Mutating a nanobody against a Bacillaceae C2H2-type domain-containing protein

The target, a C2H2-type domain-containing protein from Bacillaceae, had the sequence: MPFKLNRKKQTLEATHVQCPSCENISAVEKWNNIVKHTYGDSAPDVRQAAINRKNSFPFQCPSCYKGYSAHVLIFHQSEARRQKLSSSSKPSELS

The starting nanobody, numbered sequentially along its chain, was: EVQLAESGGGLVEPGGSLRLSCAASGRTSLILAMGWGRQAPGKQRELVATIFDDGTIKYVDSVKGRFTISRDNAKNTVYLQMNSLKPEDTAVYYCNAWVRLGRHVFEMSWGQGTQVTVSS

This is the structural model for those sequences.
């Protein structure tokens, strides 16, 4: 319960998203803008979608153009954390 | 492997209507959603309309109220009814599909495109 709330807060406060396949790191706004241009103002926010593991809405990577359920994306909060994630077990690649 | 074949493009006057069709073949059970995108000369491709396998329909704001997407499940075919056409709708229209590669991973597949020209 406490750990779930802390991870939820970290995801909702993220500034950047990393694609689990091509490893591209882009601003949250870039991921959200693709969905907004595609589906209009009712489009879901990628951070809000990510806290629901049952949400399968396909968010598109701005670099490799593959789609992902948001909860399998890797979220980063700052440039320092974004630069160095090699020691951390973040949500893994999907097959 | 999913193949998409579009038809129904053409030349039409402003205010006119066209109906586009797209037939899907191959491993169609992997399709999560089908829809339409368009690319006007000198512009980036944009998605226009999407129908998901659960029946949810989404449109880009610029076509709401004028375009209607529908699906014939028996034929694995989607249609785009385009009414009240404007010169700004001139583009190559591409059928597309979100195709499941894995449980949480998808790939967008595209057809070859059909030209729609709205001109006096």
């Amino acid at each position: 319960m406490p750990f779930k709330l802390n991870r939820k807060k970290q995801t909702l406060e993220a500034t950047h998203v990393q694609c689990p396949s091509c490893e591209n790191i882009s601003a949250v706004e870039k991921w959200n803008n693709i969905v907004k241009h595609t589906y209009g103002d009712s489009a879901p926010d990628v951070r809000q979608a990510a806290i629901n593991r049952k949400n399968s809405f396909p968010f598109q990577c701005p670099s490799c153009y593959k789609g992902y359920s948001a909860h399998v994306l890797i979220f980063h909060q700052s440039e320092a954390r974004r630069q160095k994630l090699s020691s951390s077990s973040k949500p893994s690649e999907l097959s | 492997e999913v193949q998409l074949a579009e038809s129904g493009g053409g030349l039409v006057e402003p205010g006119g209507s066209l109906r586009l069709s797209c037939a899907a073949s191959g491993r169609t059970s992997l399709i999560l959603a089908m829809g339409w995108g368009r690319q006007a000369p000198g512009k980036q491709r944009e998605l226009v309309a999407t129908i998901f396998d659960d029946g949810t329909i989404k449109y880009v704001d610029s076509v709401k109220g004028r375009f209607t997407i529908s699906r014939d499940n028996a034929k694995n075919t989607v249609y785009l009814q385009m009414n009240s056409l404007k010169p700004e709708d001139t583009a190559v229209y591409y059928c597309n599909a979100w195709v499941r590669l894995g449980r949480h991973v998808f790939e967008m597949s595209w057809g070859q495109g059909t030209q729609v020209t709205v001109s006096s």

All structures and effects on binding described here came from computation, and none was measured.

The first step combined F52M in the binder's CDR2 with W98Q in CDR3. F52 had rested on target P58, while W98 had hydrogen-bonded to target Y39 and lain against P58, Q60, K66 and G67. The pair was predicted to destabilize the complex severely, and no reliable binding pose emerged. Losing two aromatic rings around target P58 was a plausible cause, although their shares could not be separated.

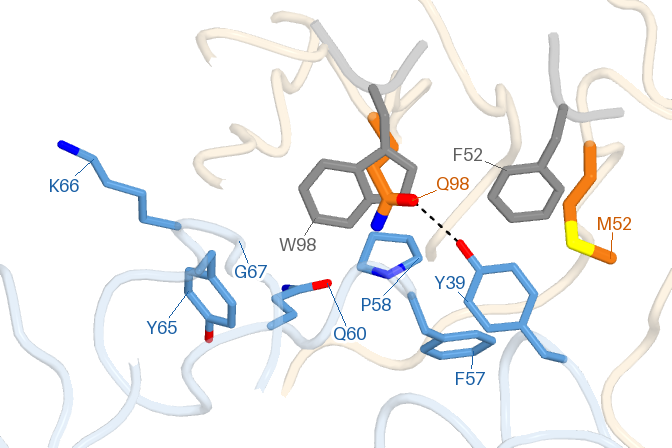
W98Q and F52M near target Y39, P58, Q60 and K66, with old side chains in gray, new ones in orange and target residues in blue. Dashes in these pictures mark polar contacts in a single prediction; a bond that most other predictions lack is treated as absent in the text.

Step 2 paired W98V with V105P, both in CDR3, altering the same tryptophan and a valine that touched target Y68. This variant came out far behind the starting design in the prediction and could not be placed with confidence. Valine lacks the reach and hydrogen-bond donor of tryptophan, and proline restricts the backbone, so either mutation could have been responsible.

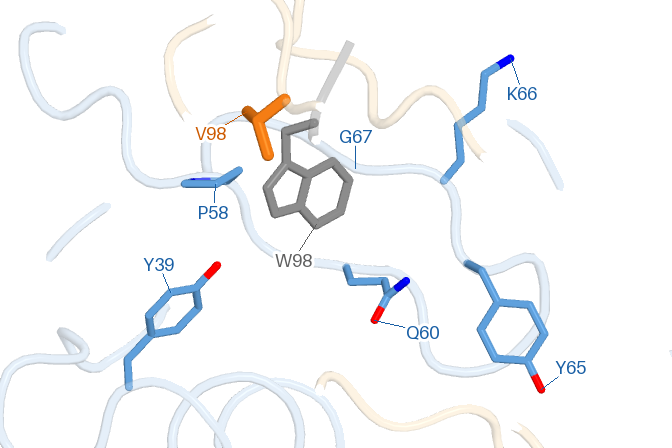
W98V beside target Y39, P58, Q60 and K66.

In step 3, H104E replaced a CDR3 histidine that contacted target S69, H71 and V72 and formed both a backbone pairing and a second hydrogen bond with S69. The result was a much poorer predicted binder, with an uncertain pose. A flexible, negatively charged side chain probably covered this patch less well than a ring.

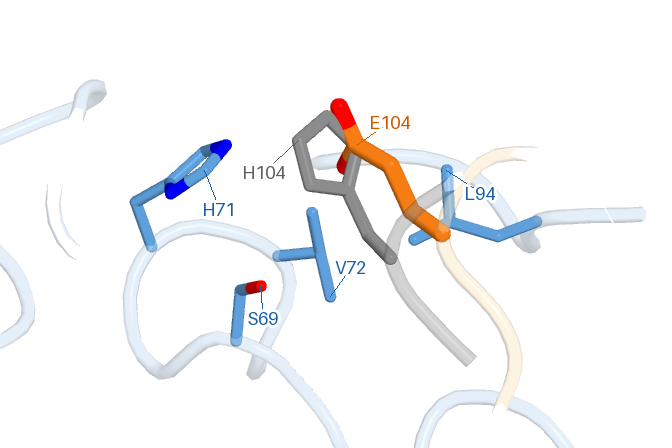
H104E, overlaid on the earlier design's pose, near target S69, H71 and V72.

Step 4 introduced V105Q and F106L in CDR3. V105 had touched target Y68, and F106 had packed against P58, G67 and Y68 while pairing its backbone with G67. The variant underperformed heavily in silico and yielded no dependable complex. Leucine may have filled the ring's space poorly, but the polar glutamine could also have contributed.

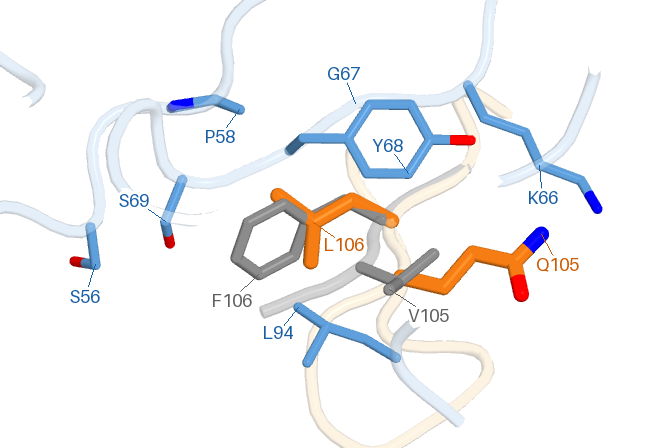
F106L and V105Q, overlaid on the earlier design's pose, near target P58, G67 and Y68.

Step 5 made F52L and V105L, at the binder's contacts with target P58 and Y68, respectively. Together they were predicted to be very harmful, leaving the binding mode unresolved. Both positions stayed hydrophobic, which suggested that shape mattered at one or both.

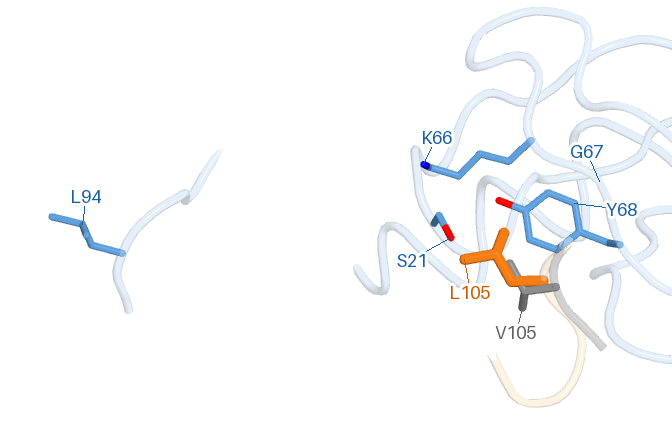
V105L beside target G67 and Y68.

In step 6, L32F changed a CDR1 leucine that leaned on target P58. The prediction put it far behind the running best, still the starting design, and offered no trustworthy pose. The bulky phenyl ring may have crowded a site already shared with binder F52, W98 and F106.

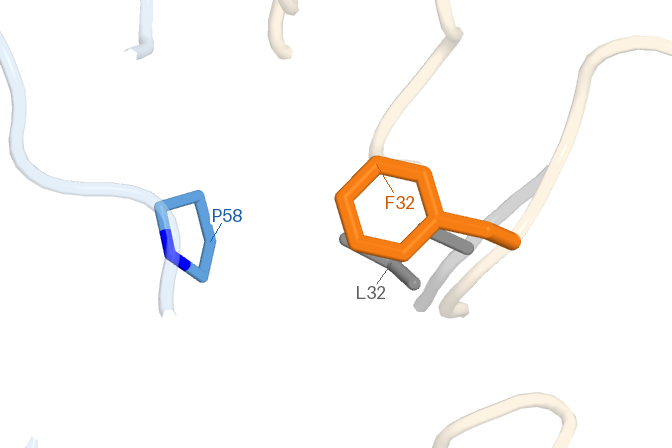
L32F next to target P58.

Step 7 tested K58N in CDR2, where the lysine had lain against target Y39. This variant was a poorer predicted binder. Asparagine still touched Y39, but its short, polar side chain presumably offered the tyrosine less nonpolar surface than the lysine's hydrocarbon stem.

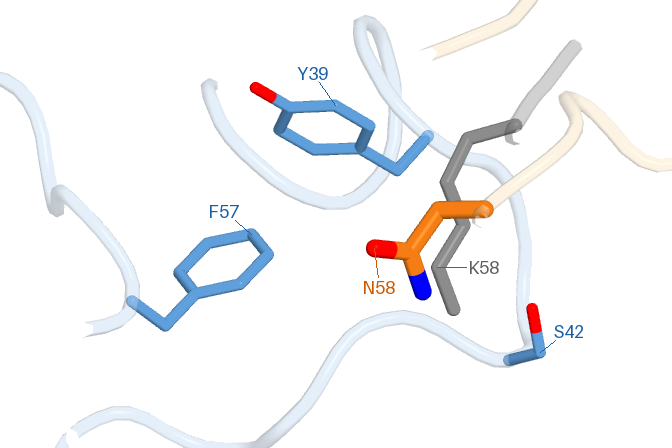
K58N near target Y39, S42 and F57.

Step 8 made V105Y at the binder's contact with target Y68. The mutation was predicted to destabilize the complex strongly, and no convincing pose was found. Because the valine sat between two residues that paired their backbones with the target, its compact, strand-favoring shape may have helped to hold them in register.

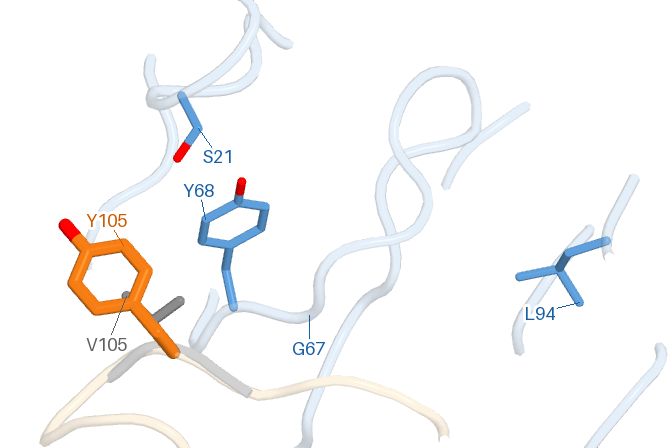
V105Y beside target G67 and Y68.

In step 9, K58F replaced the CDR2 lysine that touched target Y39. It outperformed the starting design in silico and became the running best. The phenylalanine kept the Y39 contact and also reached target F57, probably joining the two target rings in a small aromatic cluster that neither lysine nor asparagine could complete.

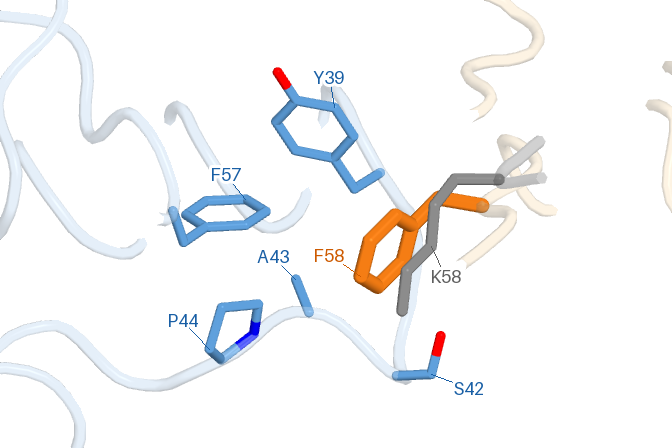
K58F among target Y39, S42, A43, P44 and F57.

Step 10 applied F58I to this design, exchanging the ring that contacted target Y39 and F57. The variant came out far behind in the prediction. Isoleucine retained Y39 but lost F57, and Y39 also lost its contact with binder T50 and its hydrogen bond to binder W98. Hydrophobicity alone thus seemed insufficient, and the flat ring may have helped to seat the whole patch.

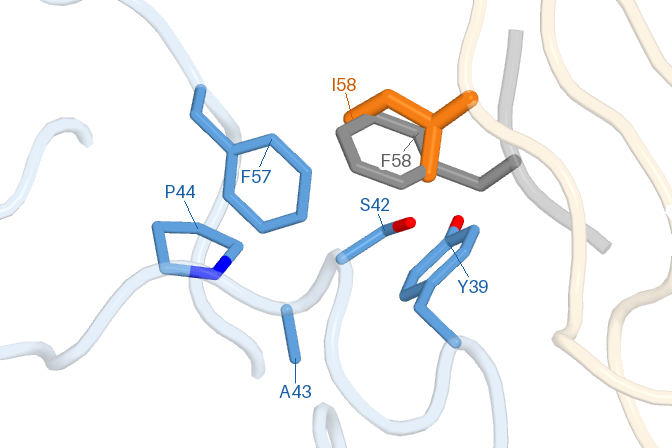
F58I near target Y39 and F57.

Step 11 combined L32H and A33S in CDR1. L32 had touched target P58, whereas A33 had no persistent target contact. The pair was predicted to stabilize the complex and was carried forward with F58 as the running best. H32 kept the P58 contact, packed against target S56 and hydrogen-bonded to its backbone, while binder F58 gained a contact with target A43. Histidine's smaller, polar ring could explain why this variant fared differently from L32F. S33 remained without steady contact, but an indirect contribution could not be excluded.

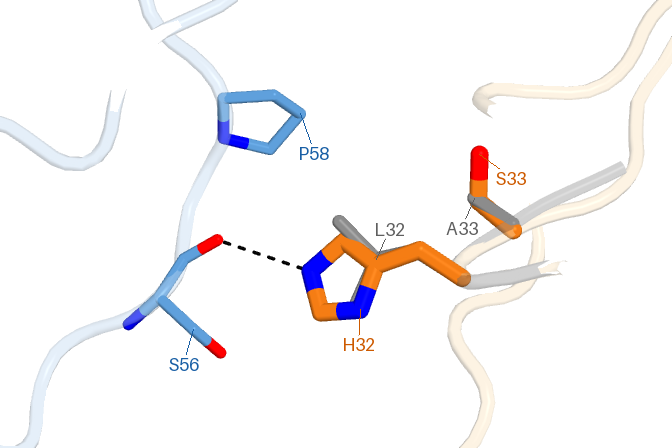
L32H and A33S near target S56 and P58.

Step 12 joined T50S in CDR2 with H104Y in CDR3. T50 had touched target Y39, and H104 had contacted S69, H71 and V72, pairing its backbone with S69. The variant was a far poorer predicted binder than the running best. Y104 preserved those interactions, but S50 only grazed Y39, and binder F58 lost target S42 and A43. This pattern pointed toward the missing threonine methyl group, although neither mutation was tested alone.

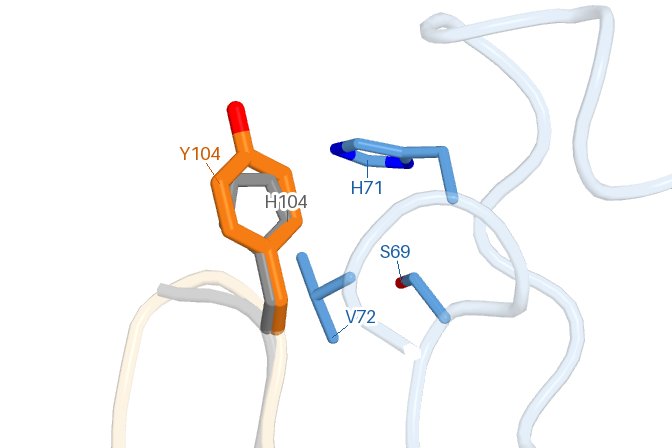
H104Y beside target S69, H71 and V72.

In step 13, F52L was made alone, at a CDR2 ring that by then contacted target Y39, F57 and P58. It was predicted to be harmful. Leucine made only marginal contact with target S56, F57 and P58, and binder F58 again lost S42 and A43. The larger ring apparently both filled this space and supported the neighboring contacts.

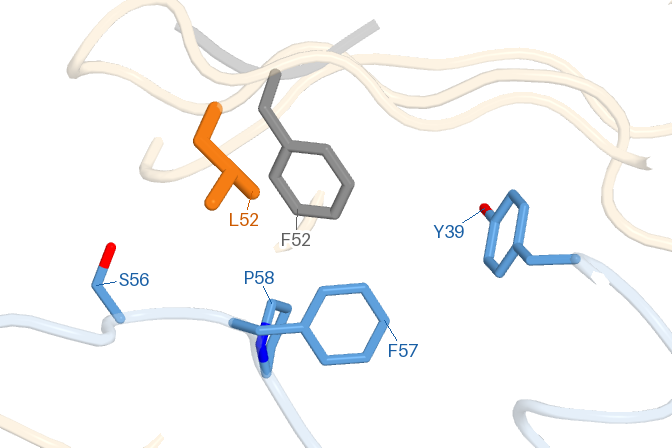
F52L near target Y39, S56, F57 and P58.

Step 14 changed both CDR2 phenylalanines through F52R and F58W. F52 had packed against target Y39, F57 and P58, and F58 against Y39, S42, A43, P44 and F57. In silico, the variant underperformed by a wide margin and had no reliable pose. A charge within the aromatic cluster, an oversized ring, or both might have disrupted it.

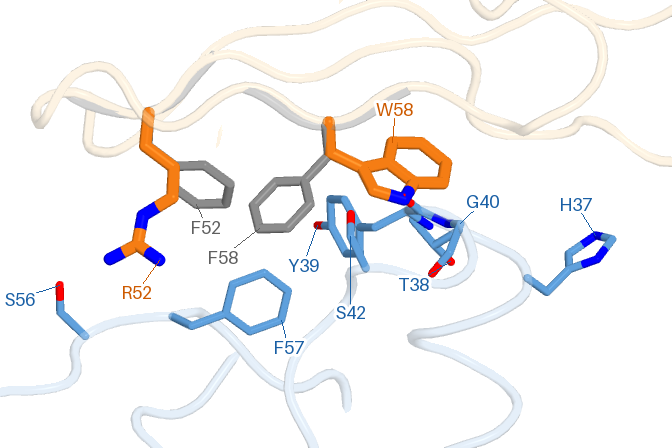
F58W and F52R, overlaid on the earlier design's pose, near target Y39, S42 and F57.

Step 15 introduced F106S and E107D in CDR3. F106 had contacted target P58, G67 and Y68, while E107 only brushed K66. The combination was predicted to be highly harmful. S106 kept the backbone hydrogen bond to G67 but none of the packing, and D107 remained marginal. Binder H32 also lost its hydrogen bond and packing with target S56, and binder F58 lost S42. Removal of the ring was the likelier cause, since backbone pairing alone did not appear to keep the interface seated.

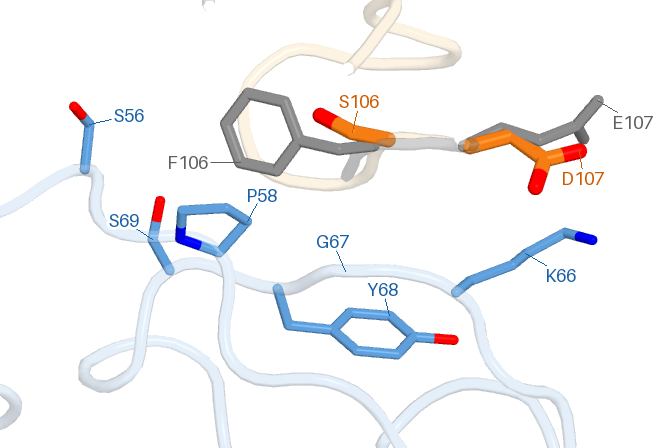
F106S and E107D near target P58, K66, G67 and Y68.

In step 16, F106E alone replaced the ring lying on target P58, G67 and Y68. The prediction placed it far behind the running best, without a credible pose. Burying a carboxylate there would probably be costly, and the result agreed with both earlier variants that lacked this phenylalanine.

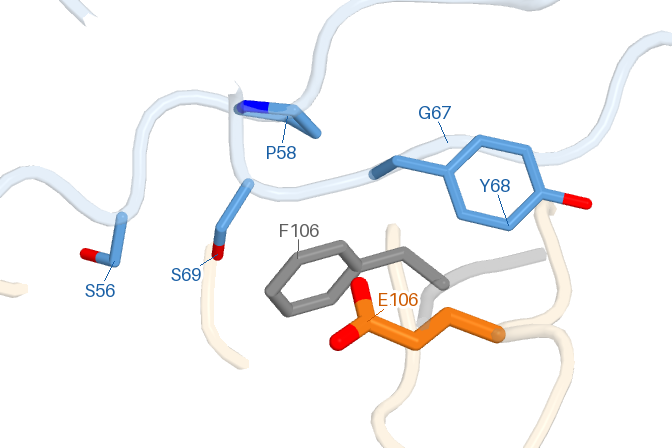
F106E, overlaid on the earlier design's pose, near target P58, G67 and Y68.

Step 17 made L101I in CDR3, where the leucine touched target K66. The mutation was predicted to be harmless but brought no clear gain, so it was not retained. Isoleucine kept the contact, suggesting that either aliphatic shape could lie along the lysine.

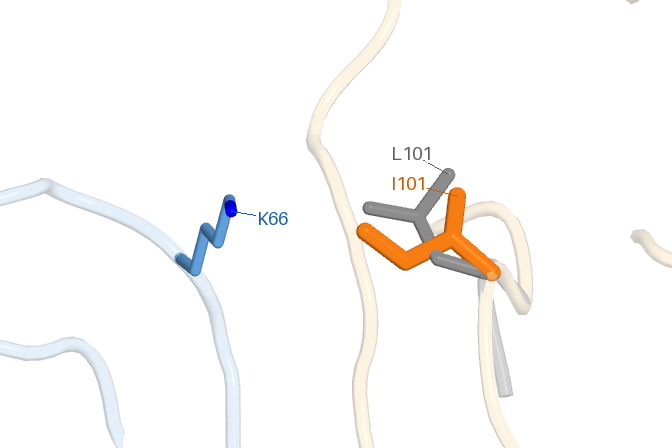
L101I next to target K66.

The best design overall was that of step 11, carrying L32H, A33S and K58F. It was a far better predicted binder than the starting nanobody, with a confidently modelled interface and the sequence: EVQLAESGGGLVEPGGSLRLSCAASGRTSLIHSMGWGRQAPGKQRELVATIFDDGTIFYVDSVKGRFTISRDNAKNTVYLQMNSLKPEDTAVYYCNAWVRLGRHVFEMSWGQGTQVTVSS

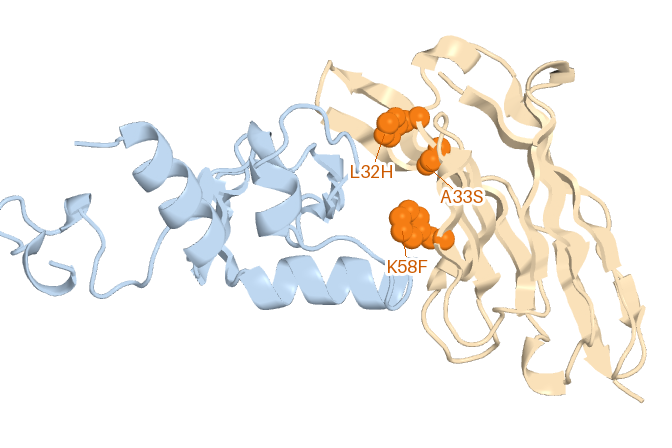
The final complex, with the target in pale blue, the binder in pale orange and side chains that differ from the start as orange spheres.

Overall, the predictions favored aromatic packing around target Y39, F57 and P58. Phenylalanine was preferred at binder positions 52, 58 and 106, with W98 bridging Y39 and the target strand at K66 and G67, although W98 was only changed alongside other residues. At binder position 32, histidine, introduced with S33, added a hydrogen bond to the backbone of target S56. Along target G67 to S69, the predictions favored keeping the backbone pairing of binder H104 and F106, with a compact valine between them. Binder T50 appeared worth retaining against target Y39, while position 101 accepted leucine or isoleucine. The changes to avoid, on these predictions, were smaller or aliphatic replacements for the phenylalanines, glutamate at binder positions 104 or 106, phenylalanine at 32 and tyrosine at 105.